Researcher: The target is a Knr4/Smi1-like domain-containing protein from Paenibacillus: MHGTEELEKYLNIKIPESYIKWFSDTKDYRRYNSIILRSEHGEFIVKQWLDIKYEGLNSIGEIYTESRDQLLEGIVPIAFTDIDDYICLFYSNGRHQEPSIILWDYELALEELEEGLIHIANDFLEFTKMLIFK

The starting design is an 85-residue minibinder: MSYRERYPNMAPLPYRGEDGRIYKLYYRRDPETGDLLVEVGRYDPEDDSLEILVRFISSEGELVDLSLLPPDIQERLLAFIERHR

Here is the predicted structure of the unmutated complex.
């Protein structure tokens, strides 16, 4: 909980309460299992969910700090796939508004930055309905 | 066997080099020693392969073969190491 507040302050964002709850509720499953994202753009194995923390190995805060100059404004990585693409929150309507969920395709972004942004879901709750627990 | 199995729980930091190629930086800290391990490789999208060009281990304090990286990627690696020193 306290780490989440530090992260929100650092990033100047509001993290969806639905995401925080989902992350806590699925902790044991995620420790032992992969989750599959099924989207209109294909299936992706979600390899790692970043910790909701300001700092630490594979934390949202650390990855954001190290990657932000390679990303469009308002993108916050929260997980990565088995092919090293990022699943991100996207705050296109303001940092304190409900973010959408996107996939950041770094290969497409290398050709043209805005092409790296692939829309997945309009909010986190919608996103969770696209996840397949095995 | 894919190179990704070497880094099962590490988020990559991909960078575009001035040579137009993709470079990926992987890092971890040894939880017992605090040592920073950093590897930088050149990614080939045609066969989904990564050629490791540089390894750095903080307890050893030495960077070898930096010349294998383009200058902009060298600068990023050095800045990364300095930031996490």
């Amino acid at each position: 909980m306290h780490g989440t507040e530090e992260l929100e302050k650092y990033l100047n964002i509001k993290i969806p309460e639905s995401y925080i709850k989902w992350f806590s509720d699925t902790k044991d499953y995620r420790r032992y299992n992969s989750i599959i994202l099924r989207s209109e753009h294909g299936e992706f194995i979600v390899k790692q969910w970043l910790d909701i923390k300001y700092e630490g190995l594979n934390s949202i805060g650390e990855i954001y700090t190290e990657s932000r100059d390679q990303l469009l404004e308002g993108i916050v990585p929260i997980a990565f796939t088995d092919i090293d693409d990022y699943i991100c929150l996207f705050y296109s309507n303001g940092r304190h508004q409900e973010p959408s969920i996107i996939l950041w395709d770094y290969e497409l972004a290398l050709e043209e930055l805005e092409e790296g942004l692939i829309h997945i879901a309009n909010d986190f709750l919608e996103f969770t309905k696209m996840l397949i627990f095995k | 066997m894919s190179y990704r199995e070497r880094y099962p729980n590490m988020a990559p930091l991909p960078y575009r080099g001035e040579d137009g190629r993709i470079y990926k930086l992987y890092y971890r800290r040894d939880p017992e020693t605090g040592d920073l391990l950093v590897e930088v490789g050149r990614y080939d999208p045609e066969d989904d392969s990564l050629e490791i060009l540089v390894r750095f281990i903080s307890s050893e304090g030495e960077l070898v073969d930096l010349s294998l990286l383009p200058p902009d990627i060298q600068e990023r690696l050095l800045a990364f190491i300095e930031r996490h020193r």

How does it sit on the target?

Modeller: All structures and outcomes here are computed, not measured. The binder's first strand runs past the target's Ile63, Phe80, Tyr86 and Tyr106. Its first helix and second strand meet target Asp84, while its second helix faces an acidic stretch of target helix bearing Glu62, Glu66 and Asp69. This design is our template, which receives each set of substitutions until a better design replaces it.

Researcher: Suppose the binder had arginine in place of Ala11, leucine in place of Tyr26 and phenylalanine in place of Tyr43. What would happen to binding?

Modeller: It would probably weaken greatly, and no reliable pose emerges. In the template, Ala11 rests against target Ile63 and Phe80, while the tyrosines hydrogen-bond to target Asp84 and Glu107. A bulky charge in a hydrophobic spot could be responsible, as could the missing hydroxyls.

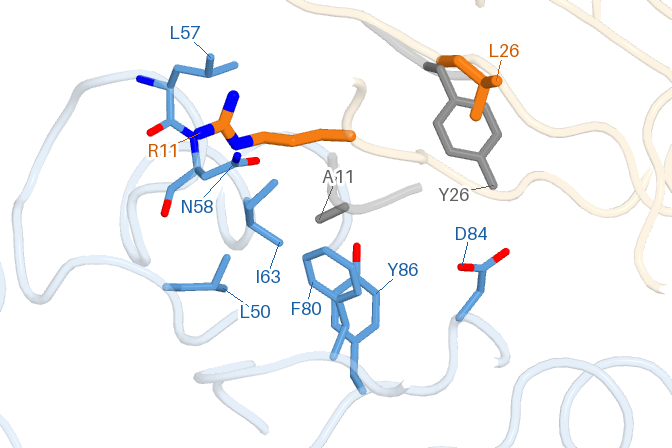
Arginine in place of Ala11 and leucine in place of Tyr26 are overlaid on the template's pose near target Ile63, Phe80 and Asp84, with old side chains gray, new ones orange and target residues blue. In every panel, a dashed line is a polar contact in that particular model; the text follows the consensus of the predictions, so the two can differ.

Researcher: Is binding lost with glutamine in place of both Arg4 and Arg16, and aspartate in place of Pro14?

Modeller: Yes, predicted binding declines sharply, leaving the binder's placement uncertain. The design gives up Arg4's salt bridge to target Asp84 and alters the residues lying against target Tyr106 and Leu110. Added negative character plausibly suits this acidic surface poorly.

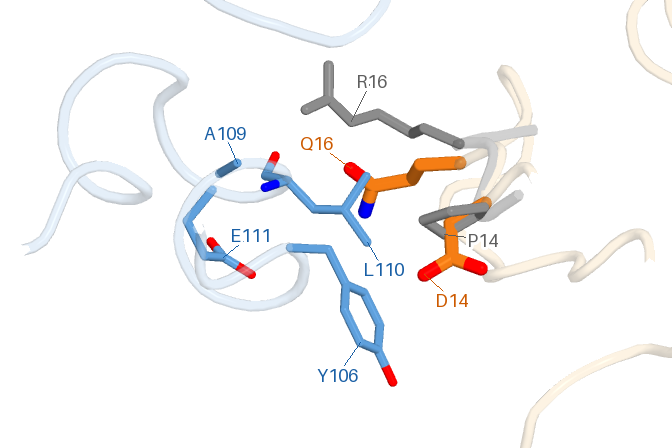
Aspartate in place of Pro14 and glutamine in place of Arg16 are overlaid on the template's pose near target Tyr106 and Leu110.

Researcher: With alanine in place of Pro12, tryptophan in place of Arg16, methionine in place of Lys24 and lysine in place of His84, would the complex be more or less stable?

Modeller: Less stable, by prediction. Trp16 spreads over the target around Leu110, and Lys84 pairs with target Glu62 and Glu66. However, target Asp84 loses its salt bridges to binder residues 4 and 24, and target Tyr86 its hydrogen bond to residue 12's backbone. Those losses may outweigh the gains.

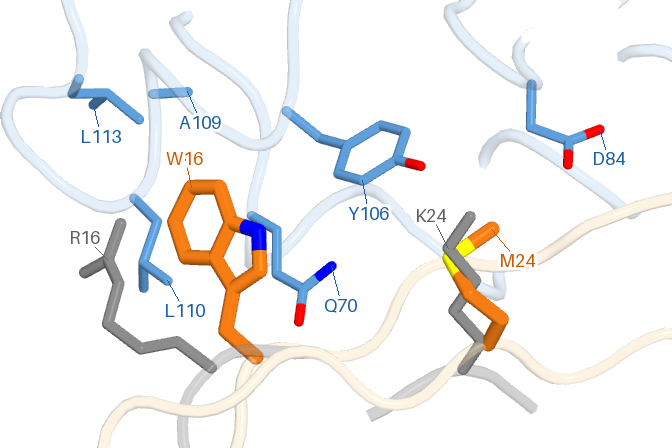
Tryptophan in place of Arg16 and methionine in place of Lys24 appear with target Asp84, Tyr106 and Leu110.

Researcher: Is binding worse or better with glutamate in place of Leu13?

Modeller: Far worse in the prediction, with no dependable pose. Leu13, in the first strand, lies against target Glu66, so repulsion between neighbouring carboxylates is a likely cause.

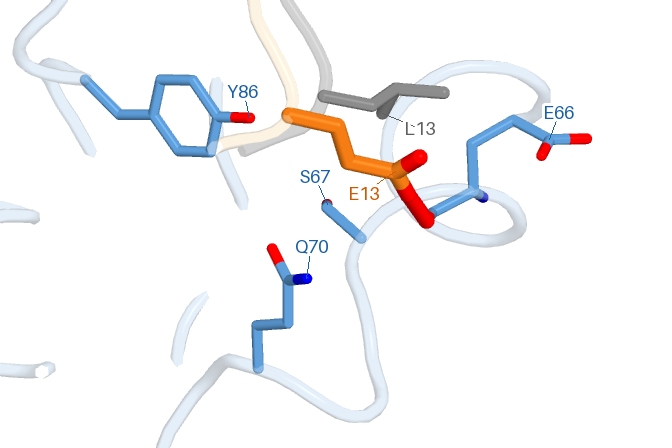
Glutamate in place of Leu13 appears with target Glu66, Ser67 and Gln70.

Researcher: Suppose we had lysine in place of Leu13, asparagine in place of Tyr43 and arginine in place of His84. What would happen?

Modeller: Binding would probably weaken severely, and the complex cannot be placed reliably. The replaced residues contact target Glu66, Glu107 and Glu62, respectively. Their effects can't be separated, but putting positive charges opposite acids evidently offers no guarantee.

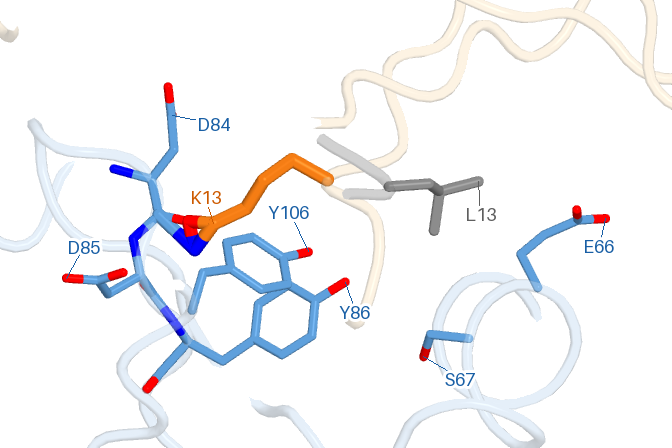
Lysine in place of Leu13 appears with target Glu66, Asp84 and Tyr86.

Researcher: Is binding lost with valine in place of Pro14, histidine in place of Tyr15 and lysine in place of Pro45?

Modeller: No, it's predicted to be preserved. Val14 still meets target Tyr106, His15 still meets target Gln70, and Lys45, in a loop, gains a salt bridge to target Glu107. Losses elsewhere, including Tyr3's hydrogen bond to target Asp84, may offset that gain. The template stays.

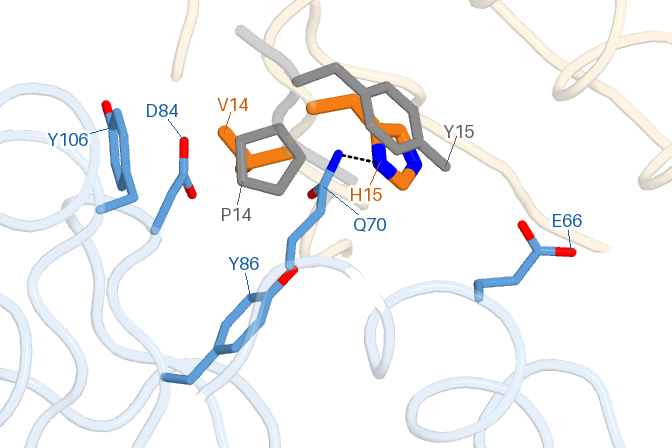
Valine in place of Pro14 and histidine in place of Tyr15 appear with target Gln70 and Tyr106.

Researcher: With asparagine in place of both Tyr3 and His84, glutamate in place of Pro8 and lysine in place of Tyr15, would the complex be more or less stable?

Modeller: Less stable, as modelled. Lys15 trades packing against target Gln70 for a salt bridge to target Glu66. Meanwhile, binder residues 3 and 4 lose their hold around target Asp84, so a looser first helix may contribute.

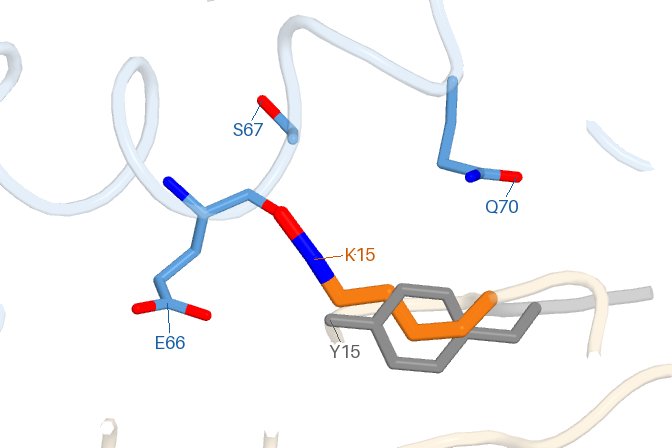
Lysine in place of Tyr15 appears with target Glu66 and Gln70.

Researcher: Is binding worse or better with leucine in place of the binder's Phe80?

Modeller: Better, by prediction, and this becomes the template. Both side chains lean from the second helix onto target Glu66. The smaller leucine may fit more comfortably, but the contacts don't explain the gain.

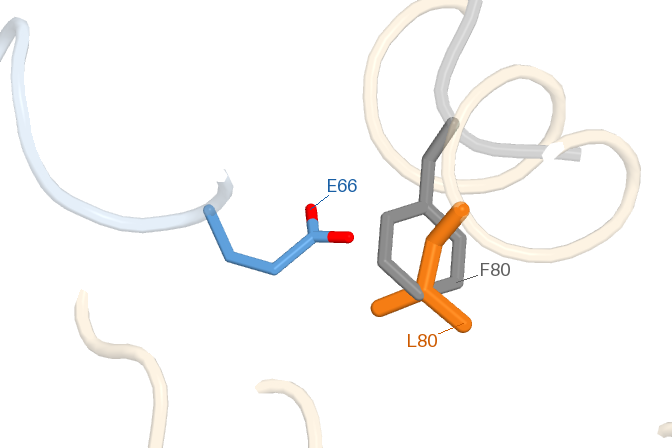
Leucine in place of binder Phe80 appears with target Glu66.

Researcher: Suppose tryptophan were introduced in place of Tyr26. What would happen to binding?

Modeller: It would probably weaken. Tyr26, in the second strand, hydrogen-bonds to target Asp84, whereas tryptophan finds no lasting contact. Its larger ring presumably cannot put a donor where the hydroxyl sits.

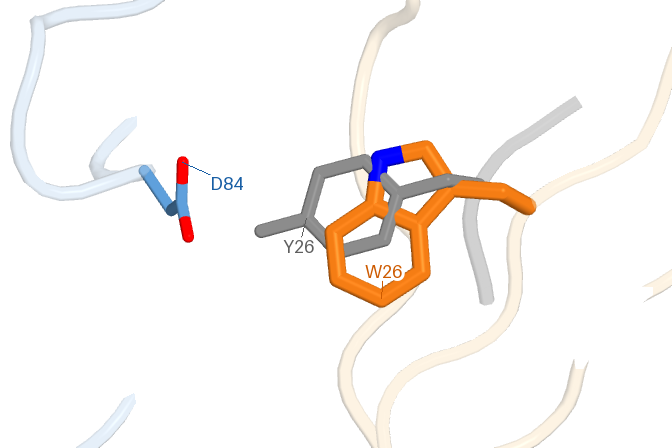
Tryptophan in place of Tyr26 appears with target Asp84.

Researcher: Is binding lost with phenylalanine in place of Tyr15?

Modeller: No, it's expected to stay about level, and the template keeps tyrosine. Either ring rests on target Gln70, suggesting that this hydroxyl adds little.

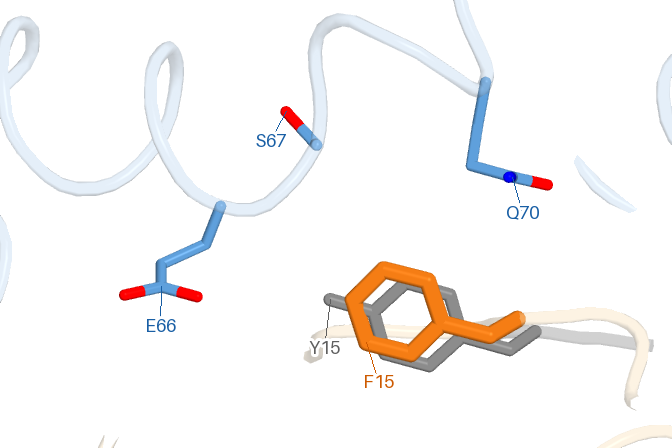
Phenylalanine in place of Tyr15 appears with target Glu66 and Gln70.

Researcher: With asparagine in place of both Ala11 and Arg29, and phenylalanine in place of both Leu13 and Tyr43, would the complex be more or less stable?

Modeller: Much less stable, the prediction says. Asn11 keeps contact with target Ile63 but loses target Phe80, while Phe13 leaves target Glu66 for the target's Ser67, Gln70, Leu71 and Tyr86. Despite that wider reach, polarity at 11 or bulk at 13 may seat the strand poorly.

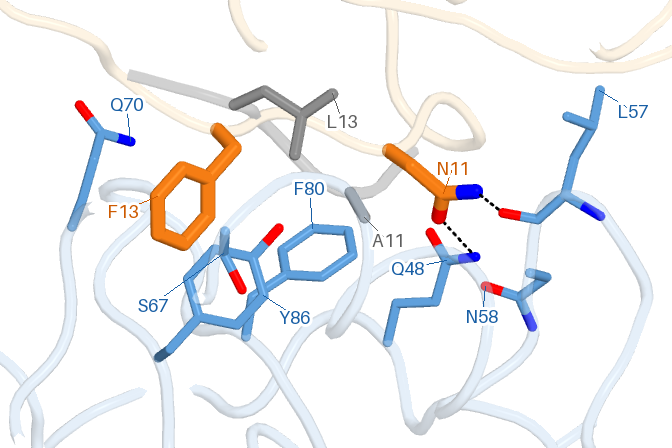
Asparagine in place of Ala11 and phenylalanine in place of Leu13 appear with target Gln70, Phe80 and Tyr86.

Researcher: Is binding worse or better with asparagine in place of Arg4, phenylalanine in place of Ala11, threonine in place of Arg76 and histidine in place of Arg83?

Modeller: Far worse, as computed. Phe11 additionally reaches target Leu50 and Tyr86, but Asn4 and Thr76 disengage, and the second helix loses its salt bridges to target Glu66 and Asp69. Lost charge pairing and crowding at 11 are both plausible causes.

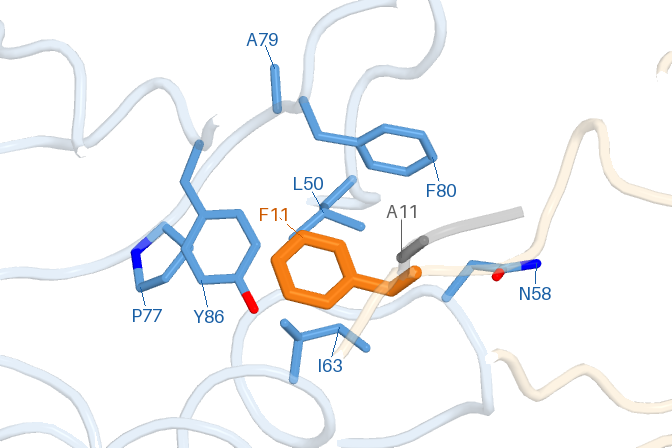
Phenylalanine in place of Ala11 appears with target Leu50, Ile63, Phe80 and Tyr86.

Researcher: Suppose we had phenylalanine in place of Tyr7, leucine in place of Asn9, arginine in place of Pro12 and methionine in place of Pro14. What would happen?

Modeller: Binding would likely fall steeply, with no trustworthy pose. In the template, Pro12 sits against target Phe80 and Asp84, and Pro14 against target Tyr106. Prolines stiffen a backbone and fit well on aromatic rings, so replacing them may cost both shape and packing.

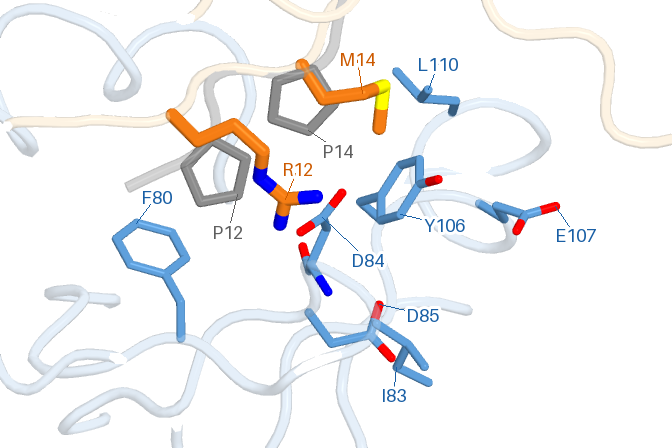
Arginine in place of Pro12 and methionine in place of Pro14 are overlaid on the template's pose near target Phe80, Asp84 and Tyr106.

Researcher: Is binding lost with threonine in place of Ala11, serine in place of Pro14, histidine in place of Tyr26 and asparagine in place of Arg83?

Modeller: Yes, modelled binding declines greatly, and the new contacts are uncertain. Polar groups replace nonpolar ones facing target Phe80 and Tyr106, and partners of target Asp84 and Glu66 become shorter. Any of these could matter.

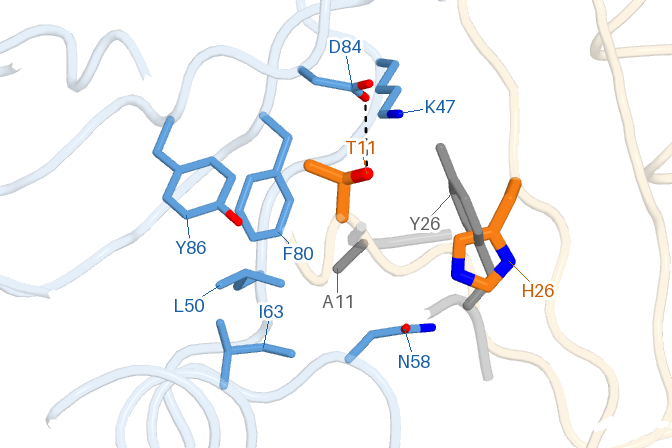
Threonine in place of Ala11 and histidine in place of Tyr26 appear with target Ile63, Phe80 and Asp84.

Researcher: With tryptophan in place of Met10, isoleucine in place of Leu13 and phenylalanine in place of Tyr27, would the complex be more or less stable?

Modeller: More stable, by prediction, and all three enter the template. Tyr27's hydrogen bond to target Glu62 gives way to Phe27 lying across target Glu62, Ile63 and Glu66. Ile13 keeps the contact with target Glu66, while Trp10 only grazes the target. Shedding the hydroxyl may let the ring settle against the target helix, though its contribution isn't isolated.

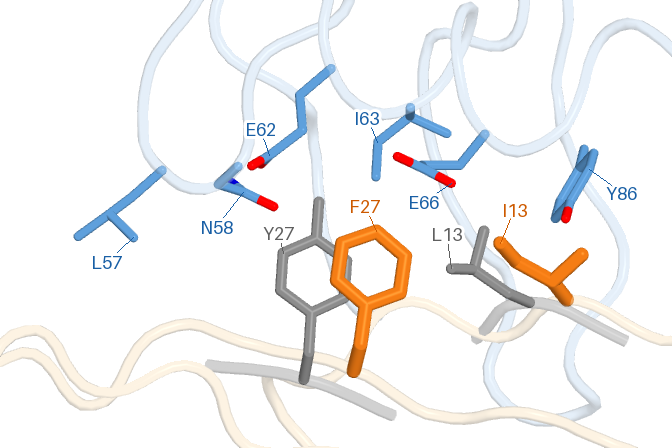
Phenylalanine in place of Tyr27 and isoleucine in place of Leu13 appear with target Glu62, Ile63 and Glu66.

Researcher: Is binding worse or better with arginine in place of Pro8?

Modeller: Neither; predicted binding is essentially unchanged, and the template stays. Either residue in this loop merely brushes target Lys47 and Gln48, which may explain the tolerance.

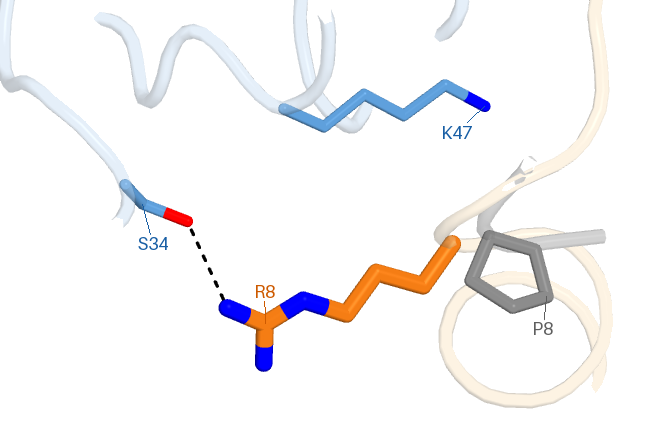
Arginine in place of Pro8 appears with target Ser34 and Lys47.

Researcher: Suppose we had arginine in place of Tyr7, isoleucine in place of Pro12, threonine in place of Pro14 and tyrosine in place of His84. What would happen?

Modeller: Binding would probably weaken drastically, with no convincing arrangement of the complex. In the template, Tyr7's backbone hydrogen-bonds to target Lys47, and His84 to target Glu62. Either could be disturbed, though suspicion again falls on removing the prolines that face target Phe80 and Tyr106.

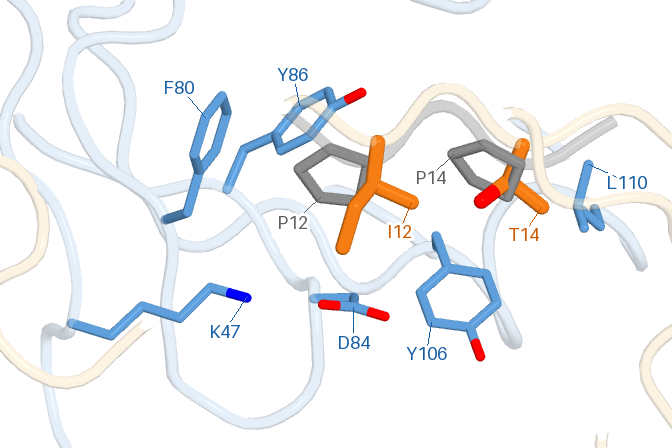
Isoleucine in place of Pro12 and threonine in place of Pro14 are overlaid on the template's pose near target Phe80, Tyr86 and Tyr106.

Researcher: Is binding lost with asparagine in place of Tyr3, arginine in place of Pro8, valine in place of Ile52 and histidine in place of Arg76?

Modeller: No, it's predicted to improve, and all four join the template. His76 hydrogen-bonds to target Asp69, replacing a salt bridge, while the other new residues make little or no target contact. The benefit may be indirect: Arg4 and Arg83 gain salt bridges to target Asp82 and Glu62, and Trp10's backbone bonds to target Lys47.

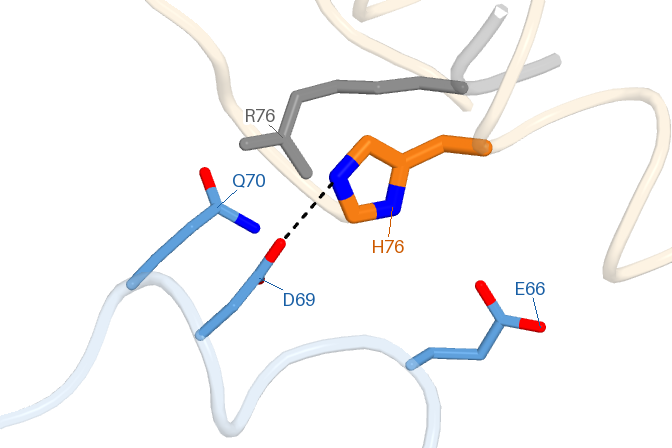
Histidine in place of Arg76 appears with target Glu66, Asp69 and Gln70.

Researcher: With glutamate in place of Tyr7, methionine in place of Asn9 and serine in place of Leu80, would the complex be more or less stable?

Modeller: Far less stable, as modelled. Met9 touches target Lys47, but the backbone hydrogen bonds from binder residues 7 and 10 to that lysine disappear, along with Arg4's salt bridge. Ser80 swaps packing on target Glu66 for a hydrogen bond. The new contacts apparently fail to cover the losses.

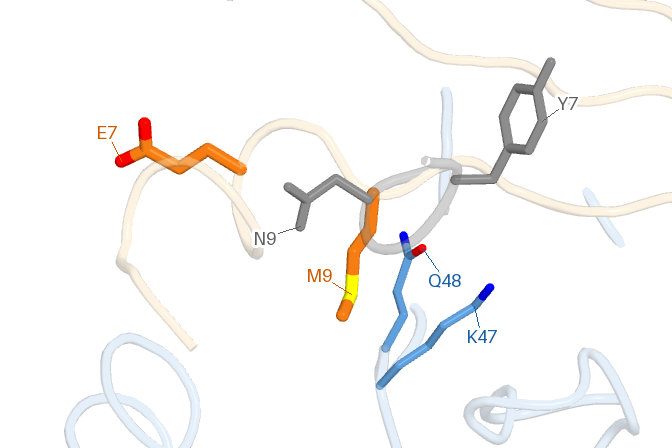
Methionine in place of Asn9 and glutamate in place of Tyr7 appear with target Lys47 and Gln48.

Researcher: Which design is best overall?

Modeller: The template carrying Asn3, Arg8, Trp10, Ile13, Phe27, Val52, His76 and Leu80. It has a confidently modelled interface and is predicted to bind far better than the starting design.

Its sequence is: MSNRERYRNWAPIPYRGEDGRIYKLYFRRDPETGDLLVEVGRYDPEDDSLEVLVRFISSEGELVDLSLLPPDIQEHLLALIERHR

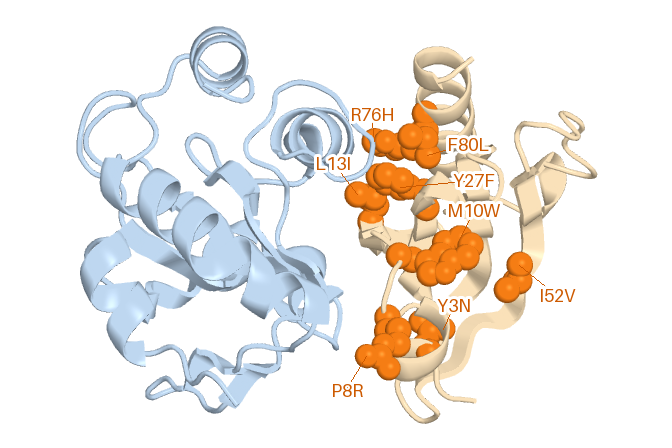
The whole final complex shows the target in pale blue and the binder in pale orange, with side chains that differ from the start as orange spheres.

Researcher: What does this target want from a binder?

Modeller: The predictions favor a compact, nonpolar first strand: Ala11 and Pro12 against target Phe80, leucine or isoleucine at 13 against target Glu66, and Pro14 against target Tyr106. Next come an aromatic ring at 15 for target Gln70, and Arg16 by target Leu110 and Glu111. Backbone hydrogen bonds from binder residues 7 and 10 engage target Lys47.

The target's acids are met by positive charges and hydrogen-bond donors, with Arg4 at target Asp82, Lys24 and Tyr26 at target Asp84, and His76, Arg83 and His84 along the acidic helix. That helix also appears to reward nonpolar packing, supplied by binder Phe27 and Leu80.

Single substitutions argue against glutamate at 13 and tryptophan at 26. Less directly, since the changes come in groups, the predictions disfavor bulky or polar residues at 11, replacing both first-strand prolines, and stripping away the positive charges at 4, 24 and 83.